# Reading the interface between a minibinder and a Halomonas repeat protein

The target is a tetratricopeptide repeat protein from Halomonas, possibly a single domain of it: MEKDLVIRAHAAFNEGDYIAAKKLYQKAAKLYGETLFSVNVVLCDKYLQVASGKEKSTINSLIESAEVKKLHEQMRDMQRQLREKDANINERFKELAILTRILEEKDNTVSA

The starting design is a 72-residue minibinder: SRELTRRIRKEKLRELREHLPPEFKPVVDEFISNIAKLPDNDEIEEIFDRNYKQQYRTLARIAAAYPRELAQ

The two are predicted to dock like this:
Amino acid sequence: MEKDLVIRAHAAFNEGDYIAAKKLYQKAAKLYGETLFSVNVVLCDKYLQVASGKEKSTINSLIESAEVKKLHEQMRDMQRQLREKDANINERFKELAILTRILEEKDNTVSA
Amino acid sequence: SRELTRRIRKEKLRELREHLPPEFKPVVDEFISNIAKLPDNDEIEEIFDRNYKQQYRTLARIAAAYPRELAQ
Repeated sequence: MEKDLVIRAHAAFNEGDYIAAKKLYQKAAKLYGETLFSVNVVLCDKYLQVASGKEKSTINSLIESAEVKKLHEQMRDMQRQLREKDANINERFKELAILTRILEEKDNTVSA
Repeated sequence: SRELTRRIRKEKLRELREHLPPEFKPVVDEFISNIAKLPDNDEIEEIFDRNYKQQYRTLARIAAAYPRELAQ
């Protein structure tokens, strides 16, 4: 029994060896439960159908389309915008902390 | 927090489902169903965490390649 089985299955899938990945996922399913890896096996089968040409090449062209490149660029831009907004929020928190301290000092001096 | 993580993952899969080709929608439905069946076990959760990230990434790449006008 090897934890490496799951790691090897993922590696085979990422390298495009869907036959090997499927066999490894099926072995892992027997060890850890069919529920954990049933989706992995189905995805292997769908990718094999594309590779064999039994299904039209729609999935393959979808993966490699120019639209994928555009979407990845959009994701990078959104991630950059999120990082910028996070930085702005952090600066707002620093400013609020300073203001809170000033108001507490003012209350101690003026407070009845 | 295991329950919260599983709820978040199911919701992310539900959202992703609407951006996938029709032939992959049943795969997502099975994925959601499988999350609901996971036992409360630390070893299984660790294995599933890595498996979820692997297969979510795969489905997200398929969704990203699928034209928006077809996913409506």

The site is largely helical. The binder's second helix lies against target Thr35, Ser38, Val39, Leu43 and Lys46. Its third helix runs from target Tyr32, Leu36 and Phe37, past His10, Asn14 and Asn40, to Phe13 and Tyr47.

All structures and binding outcomes here are computed from models of the complex rather than measured. Each variant is built on, and compared with, the best design so far, called the reference. Mutations always refer to the binder.

## 1. Glu23Asp and Ile47Asn

Together these mutations give a large predicted loss. In the reference, binder Glu23 forms a backbone hydrogen bond with target Lys46, while Ile47 rests against target Tyr32 and Phe37. The variant cannot be placed confidently, so its contacts are unknown. A polar amide plausibly suits that aromatic surface poorly, but the two effects cannot be separated.

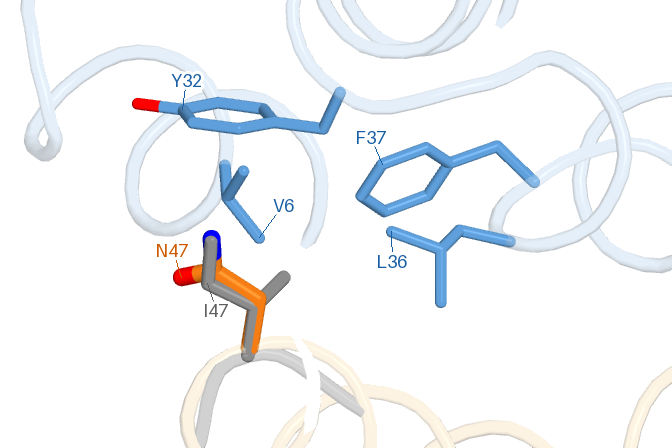
Ile47Asn overlaid on the reference pose near target Tyr32, Leu36 and Phe37, with the old side chain gray, the new one orange and target residues blue. These views use one predicted model apiece and draw its polar contacts as dashes; the description keeps to bonds found in a majority of the models.

## 2. Val27Lys and Lys37Phe

Predicted binding is sharply reduced, and no reliable pose emerges. Binder Val27, in the second helix, packs against target Leu43 and Lys46, whereas Lys37 only grazes target Thr35. Lysine at 27 would bring a positive charge to a greasy contact beside another lysine. That is a likely liability, although Phe37 in the binder may also contribute.

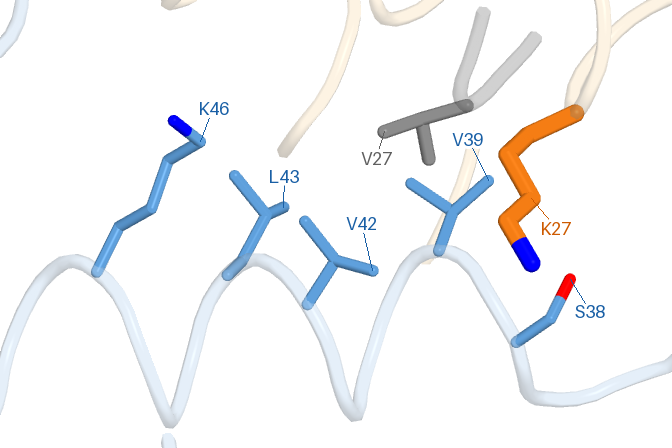
Val27Lys near target Val39, Leu43 and Lys46.

## 3. Ile44Ala and Ile47Val

This pair is expected to reduce affinity. The two isoleucines sit a turn apart in the binder's third helix, Ile44 on target Leu36 and Ile47 on target Tyr32 and Phe37. Both replacements are hydrophobic but smaller. The variant's placement is uncertain, so we can only infer that this patch needs enough side-chain volume to cover it.

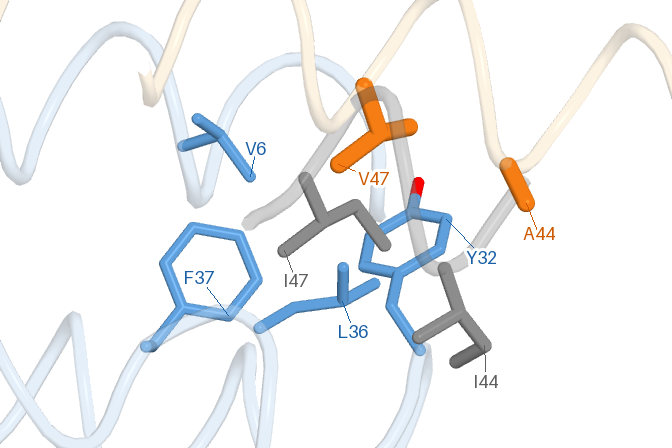
Ile44Ala and Ile47Val near target Tyr32, Leu36 and Phe37.

## 4. Asn34Gln and Glu43Ile

The predicted effect is negative. Binder Asn34 hydrogen-bonds to target Ser38 and the backbone of Thr35, and also packs against Thr35. The longer glutamine keeps the bonds but loses the packing. Binder position 43 gives up a marginal contact with target Tyr32, and neighboring Ile44 leaves target Leu36. Looser packing may explain the result, whichever mutation causes it.

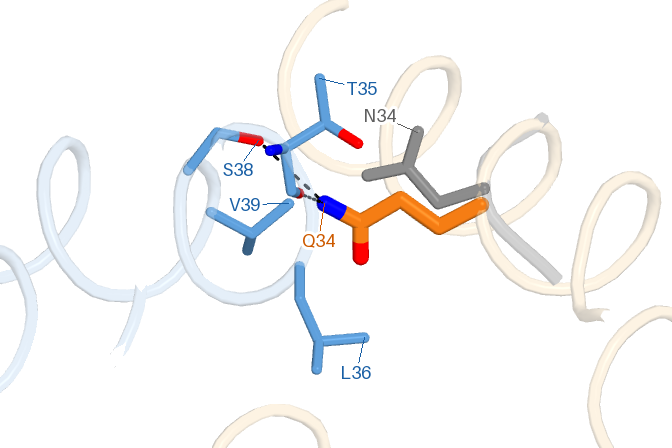
Asn34Gln near target Thr35 and Ser38, with the old binder overlaid on the new pose.

## 5. Ile47Arg and Ala64Tyr

Predicted affinity is much lower, and the model finds no dependable arrangement for the complex. Binder Ala64 has no persistent target contact to lose, so suspicion falls on Arg47, which brings a long, charged side chain to target Tyr32 and Phe37. An effect of the bulky tyrosine cannot be excluded.

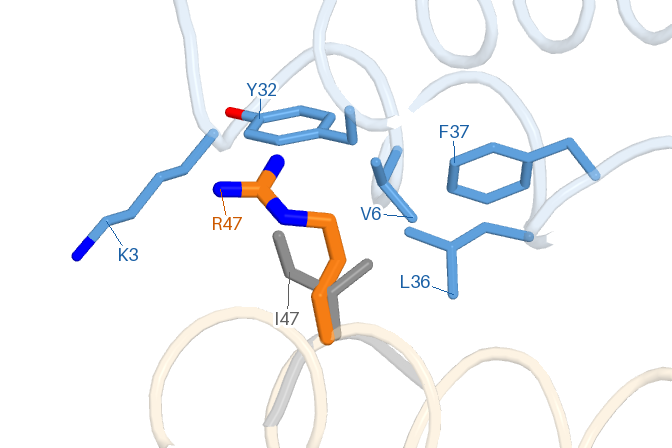
Ile47Arg overlaid on the reference pose near target Lys3, Tyr32 and Phe37.

## 6. Gln54His

This mutation gives a predicted gain. Gln54, in the binder's third helix, packs on target His10 and hydrogen-bonds to Asn14. Histidine keeps the His10 contact, adds packing on target Phe13, and bonds to Tyr25 instead. Its flat ring probably fits these aromatic neighbors better than a flexible amide does. The variant becomes the reference.

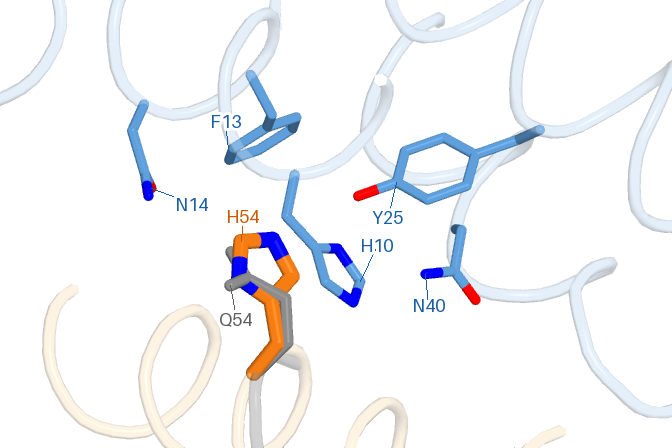
Gln54His near target His10, Phe13, Asn14 and Tyr25, with the old binder overlaid on the new pose.

## 7. Glu46Lys and Ile47Thr

Predicted binding is reduced. In the current reference, binder Glu46 forms a salt bridge with target Lys3, and reversing the charge leaves it without a stable partner. Thr47 still meets target Phe37 but no longer Tyr32. Either loss could matter, and a new contact between binder Tyr66 and target Leu62 does not compensate.

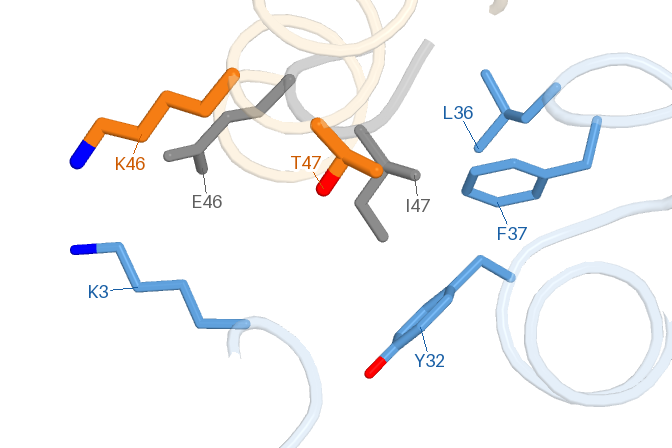
Glu46Lys and Ile47Thr near target Lys3, Tyr32 and Phe37.

## 8. Thr58Phe

A large predicted loss follows from this single mutation. Binder Thr58 sits against target Phe13 and Tyr47, and phenylalanine touches the same pair. Farther along, binder Tyr66 loses contact with the target's own Thr58. These changes hardly explain the size of the effect, but the ring may be too bulky to let the third helix seat properly.

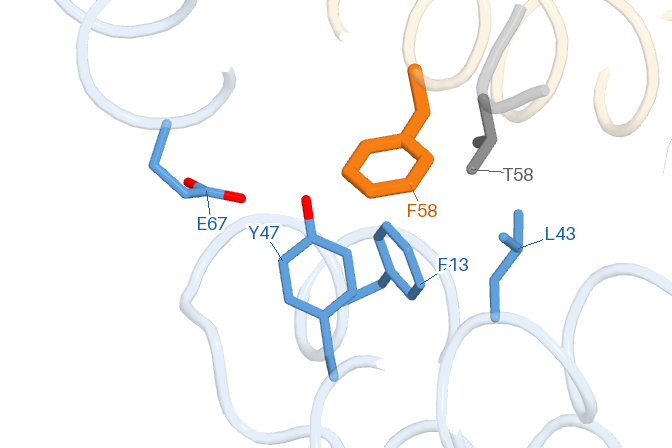
Thr58Phe near target Phe13, Leu43 and Tyr47.

## 9. Pro21Ile and Lys37Leu

Predicted affinity is lower. Binder Pro21, in a loop, brushes target Thr58, and isoleucine makes no lasting contact there. Leu37 stays as marginal to target Thr35 as lysine was. The pose shifts, giving binder Glu23 a salt bridge with target Lys46 and bringing binder Gln55 and Thr58 onto target Val39 and Leu43, respectively. These added contacts do not explain a loss; removing proline's constraint on the loop might.

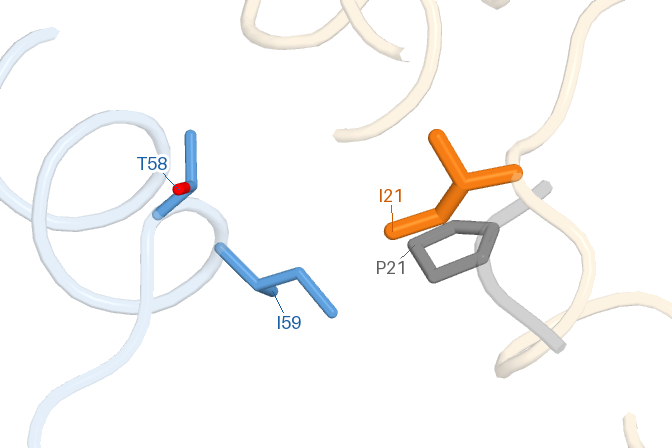
Pro21Ile near target Thr58 and Ile59.

## 10. Phe48Trp and Asn51Ser

The predicted effect is strongly negative, although both positions keep their partners. Trp48 packs on target Leu36 as phenylalanine did. Ser51, like asparagine, touches target Phe37 and hydrogen-bonds to Asn40 and the Leu36 backbone. Elsewhere, binder His54 trades target Tyr25 for Asn14, and binder Gln55 and Thr58 gain packing. The contacts leave the drop unexplained, though a larger ring beside a shorter polar group could spoil the fit.

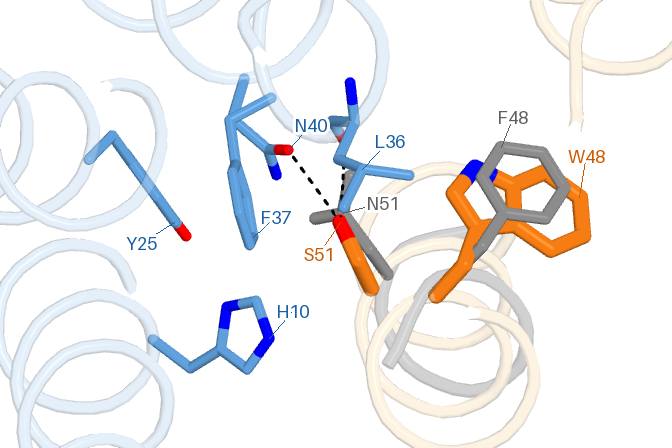
Phe48Trp and Asn51Ser near target Leu36, Phe37 and Asn40.

## 11. Glu23Asp and Gln55Asp

Predicted binding is improved. In the reference, binder Glu23 lies near the like-charged target Glu55, whereas the shorter Asp23 makes a salt bridge and a backbone hydrogen bond with target Lys46. Binder Asp55 retains glutamine's hydrogen bond to target Asn40 without the packing, and binder Thr58 gains contact with target Leu43.

Better charge pairing may help, but neither mutation is isolated. Asp23 is evidently tolerated here, which points toward Ile47Asn as the problem in variant 1. Both aspartates enter the reference.

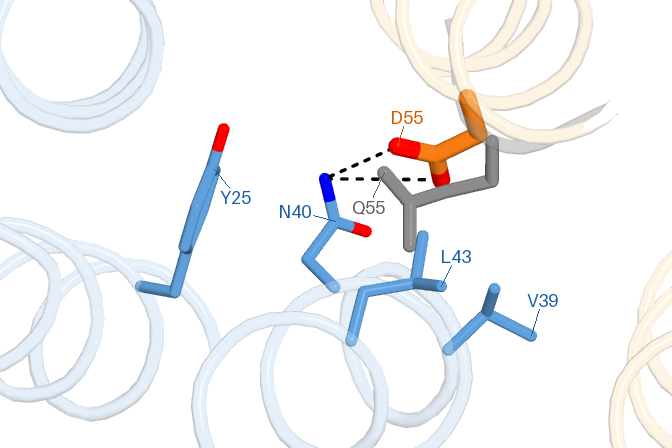
Gln55Asp near target Val39, Asn40 and Leu43.

## 12. Glu30Leu and Arg61Gln

Predicted binding is essentially unchanged. Binder Glu30 hydrogen-bonds to target Ser38 and packs on Val39, while leucine simply packs on both. Neither residue at binder position 61 engages the target consistently. The hydrogen bond seems replaceable by nonpolar contact, but with no advantage the reference stands.

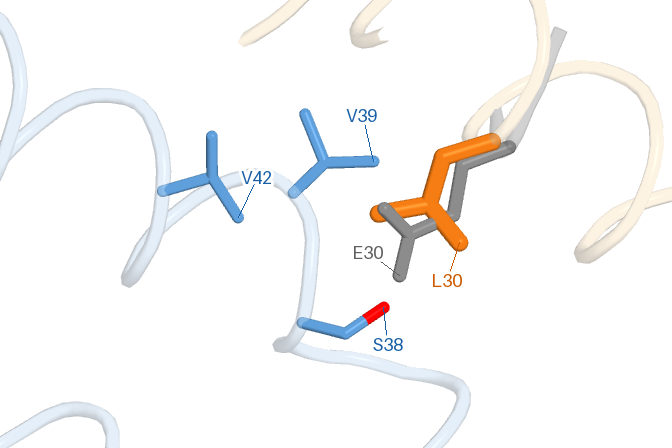
Glu30Leu near target Ser38, Val39 and Val42.

## 13. Arg50Leu and Ala65His

These mutations are expected to enhance affinity. Binder Arg50 only skims target His10, whereas Leu50 packs on target Val6. His65 touches target Leu62, as alanine did. Binder Leu38 also gains contact with target Leu36, and Ile47 with target Lys3 and Phe37. Leucine plausibly extends the hydrophobic face of the third helix, though the gain belongs to the pair. Both are carried forward.

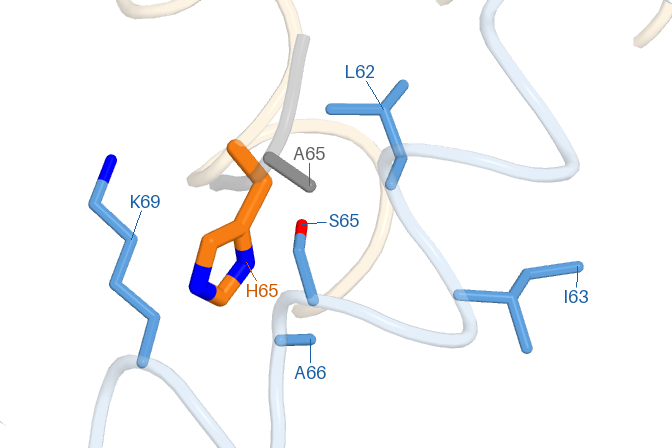
Ala65His near target Leu62, Ala66 and Lys69.

## 14. His54Lys

The result is a predicted loss. In this reference, binder His54 packs on target His10 and Phe13 and hydrogen-bonds to His10 and Asn14. Lysine keeps the packing but neither bond. Binder Ile47 also loses target Lys3 and Phe37, and Leu50 loses Val6. A flexible, charged side chain may seat this stretch of helix less well than a ring.

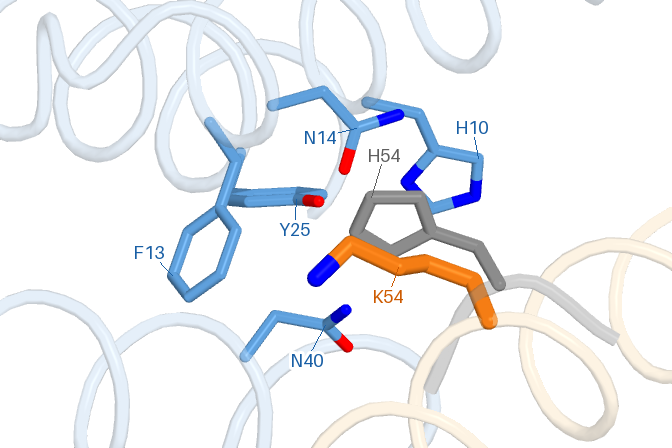
His54Lys near target His10, Phe13 and Asn14.

## 15. Glu69Gln

The predicted effect is neutral. Position 69, near the binder's C-terminus, has no regular target partner with or without its charge. Binder His54 switches its hydrogen bond from target Asn14 to Tyr25, and binder Leu38 leaves target Leu36, apparently at little net cost. The mutation is not kept.

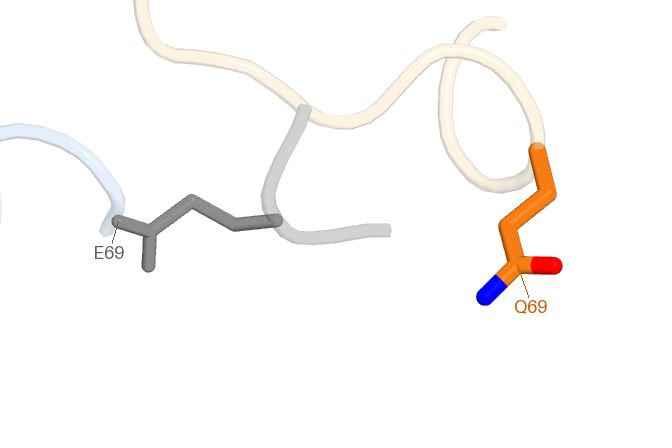
Glu69Gln, with the old binder overlaid on the new pose and no target residue near enough to draw.

## 16. His54Phe

Predicted affinity stays about level. Phenylalanine cannot make histidine's side-chain hydrogen bonds, but it packs on target His10, Phe13 and Asn14, while binder Ile62 gains contact with target Ile59. Taken with the glutamine and lysine results, this suggests that a flat ring matters more at 54 than any particular hydrogen bond. The reference keeps His54.

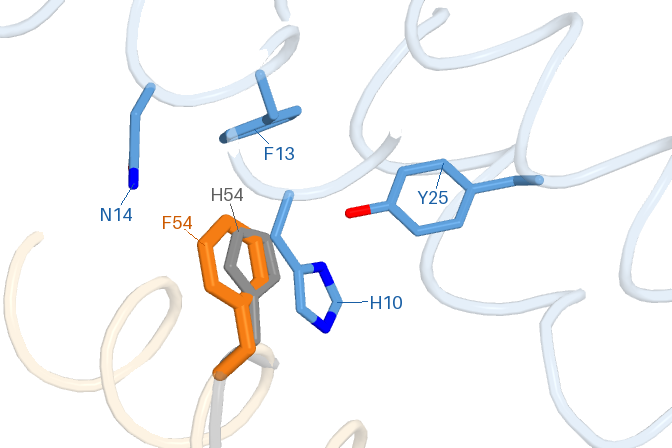
His54Phe near target His10, Phe13 and Asn14, with the old binder overlaid on the new pose.

## 17. His65Glu

Predicted binding barely changes, and the reference is retained. Binder His65 rests on target Leu62, and glutamate gives up that contact without finding another. The contact therefore looks dispensable, which indirectly favors Arg50Leu as the source of the predicted gain in variant 13.

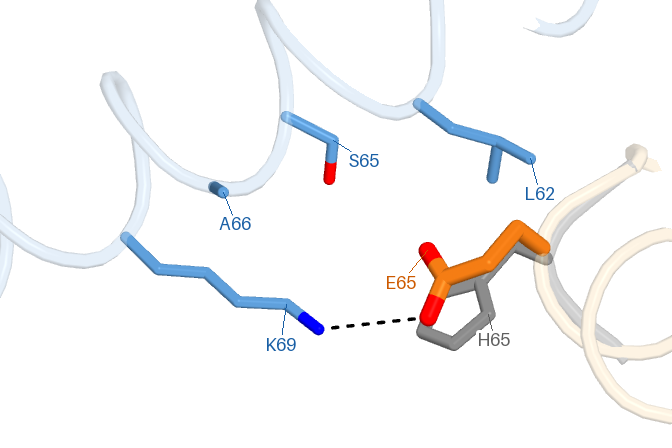
His65Glu near target Leu62, Ala66 and Lys69.

## The resulting design

The best design is variant 13, which carries Glu23Asp, Arg50Leu, Gln54His, Gln55Asp and Ala65His: SRELTRRIRKEKLRELREHLPPDFKPVVDEFISNIAKLPDNDEIEEIFDLNYKHDYRTLARIAAHYPRELAQ

Its predicted binding is far better than that of the starting design, and its interface is modeled with confidence.

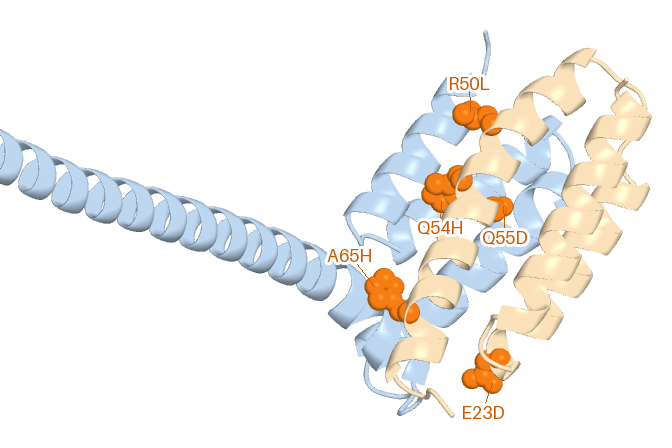
The final complex, with the target pale blue, the binder pale orange and side chains that differ from the start as orange spheres.

## What this target wants from a binder

The predictions favor hydrophobic coverage from both helices. Binder Ile44, Ile47 and Phe48 cover target Tyr32, Leu36 and Phe37, with Leu50 reaching Val6. Every variant that replaces Ile47 fares worse, although each carries a second mutation. Binder Val27 covers target Leu43 and Lys46, alongside Phe24 and Phe31, which are never varied.

The clearest preferences come from single mutations. Binder position 54 favors a ring, histidine or phenylalanine, against target His10 and Phe13. Position 58 favors the compact threonine over phenylalanine beside target Phe13 and Tyr47.

The favored polar residues, on evidence from paired mutations, are binder Asn34 at target Thr35 and Ser38, Asn51 and Asp55 at target Asn40, and Glu46 opposite target Lys3. Asp23 stays by target Lys46, although in the final model it lacks the salt bridge and lies near target Glu55. Binder positions 30, 61, 65 and 69 tolerate the changes tried.

The predictions argue against bulk at 58 and lysine at 54. More tentatively, they disfavor positive charge at 27 or 46, smaller or polar residues at 47, replacing Pro21, and resizing residues 48 and 51 together.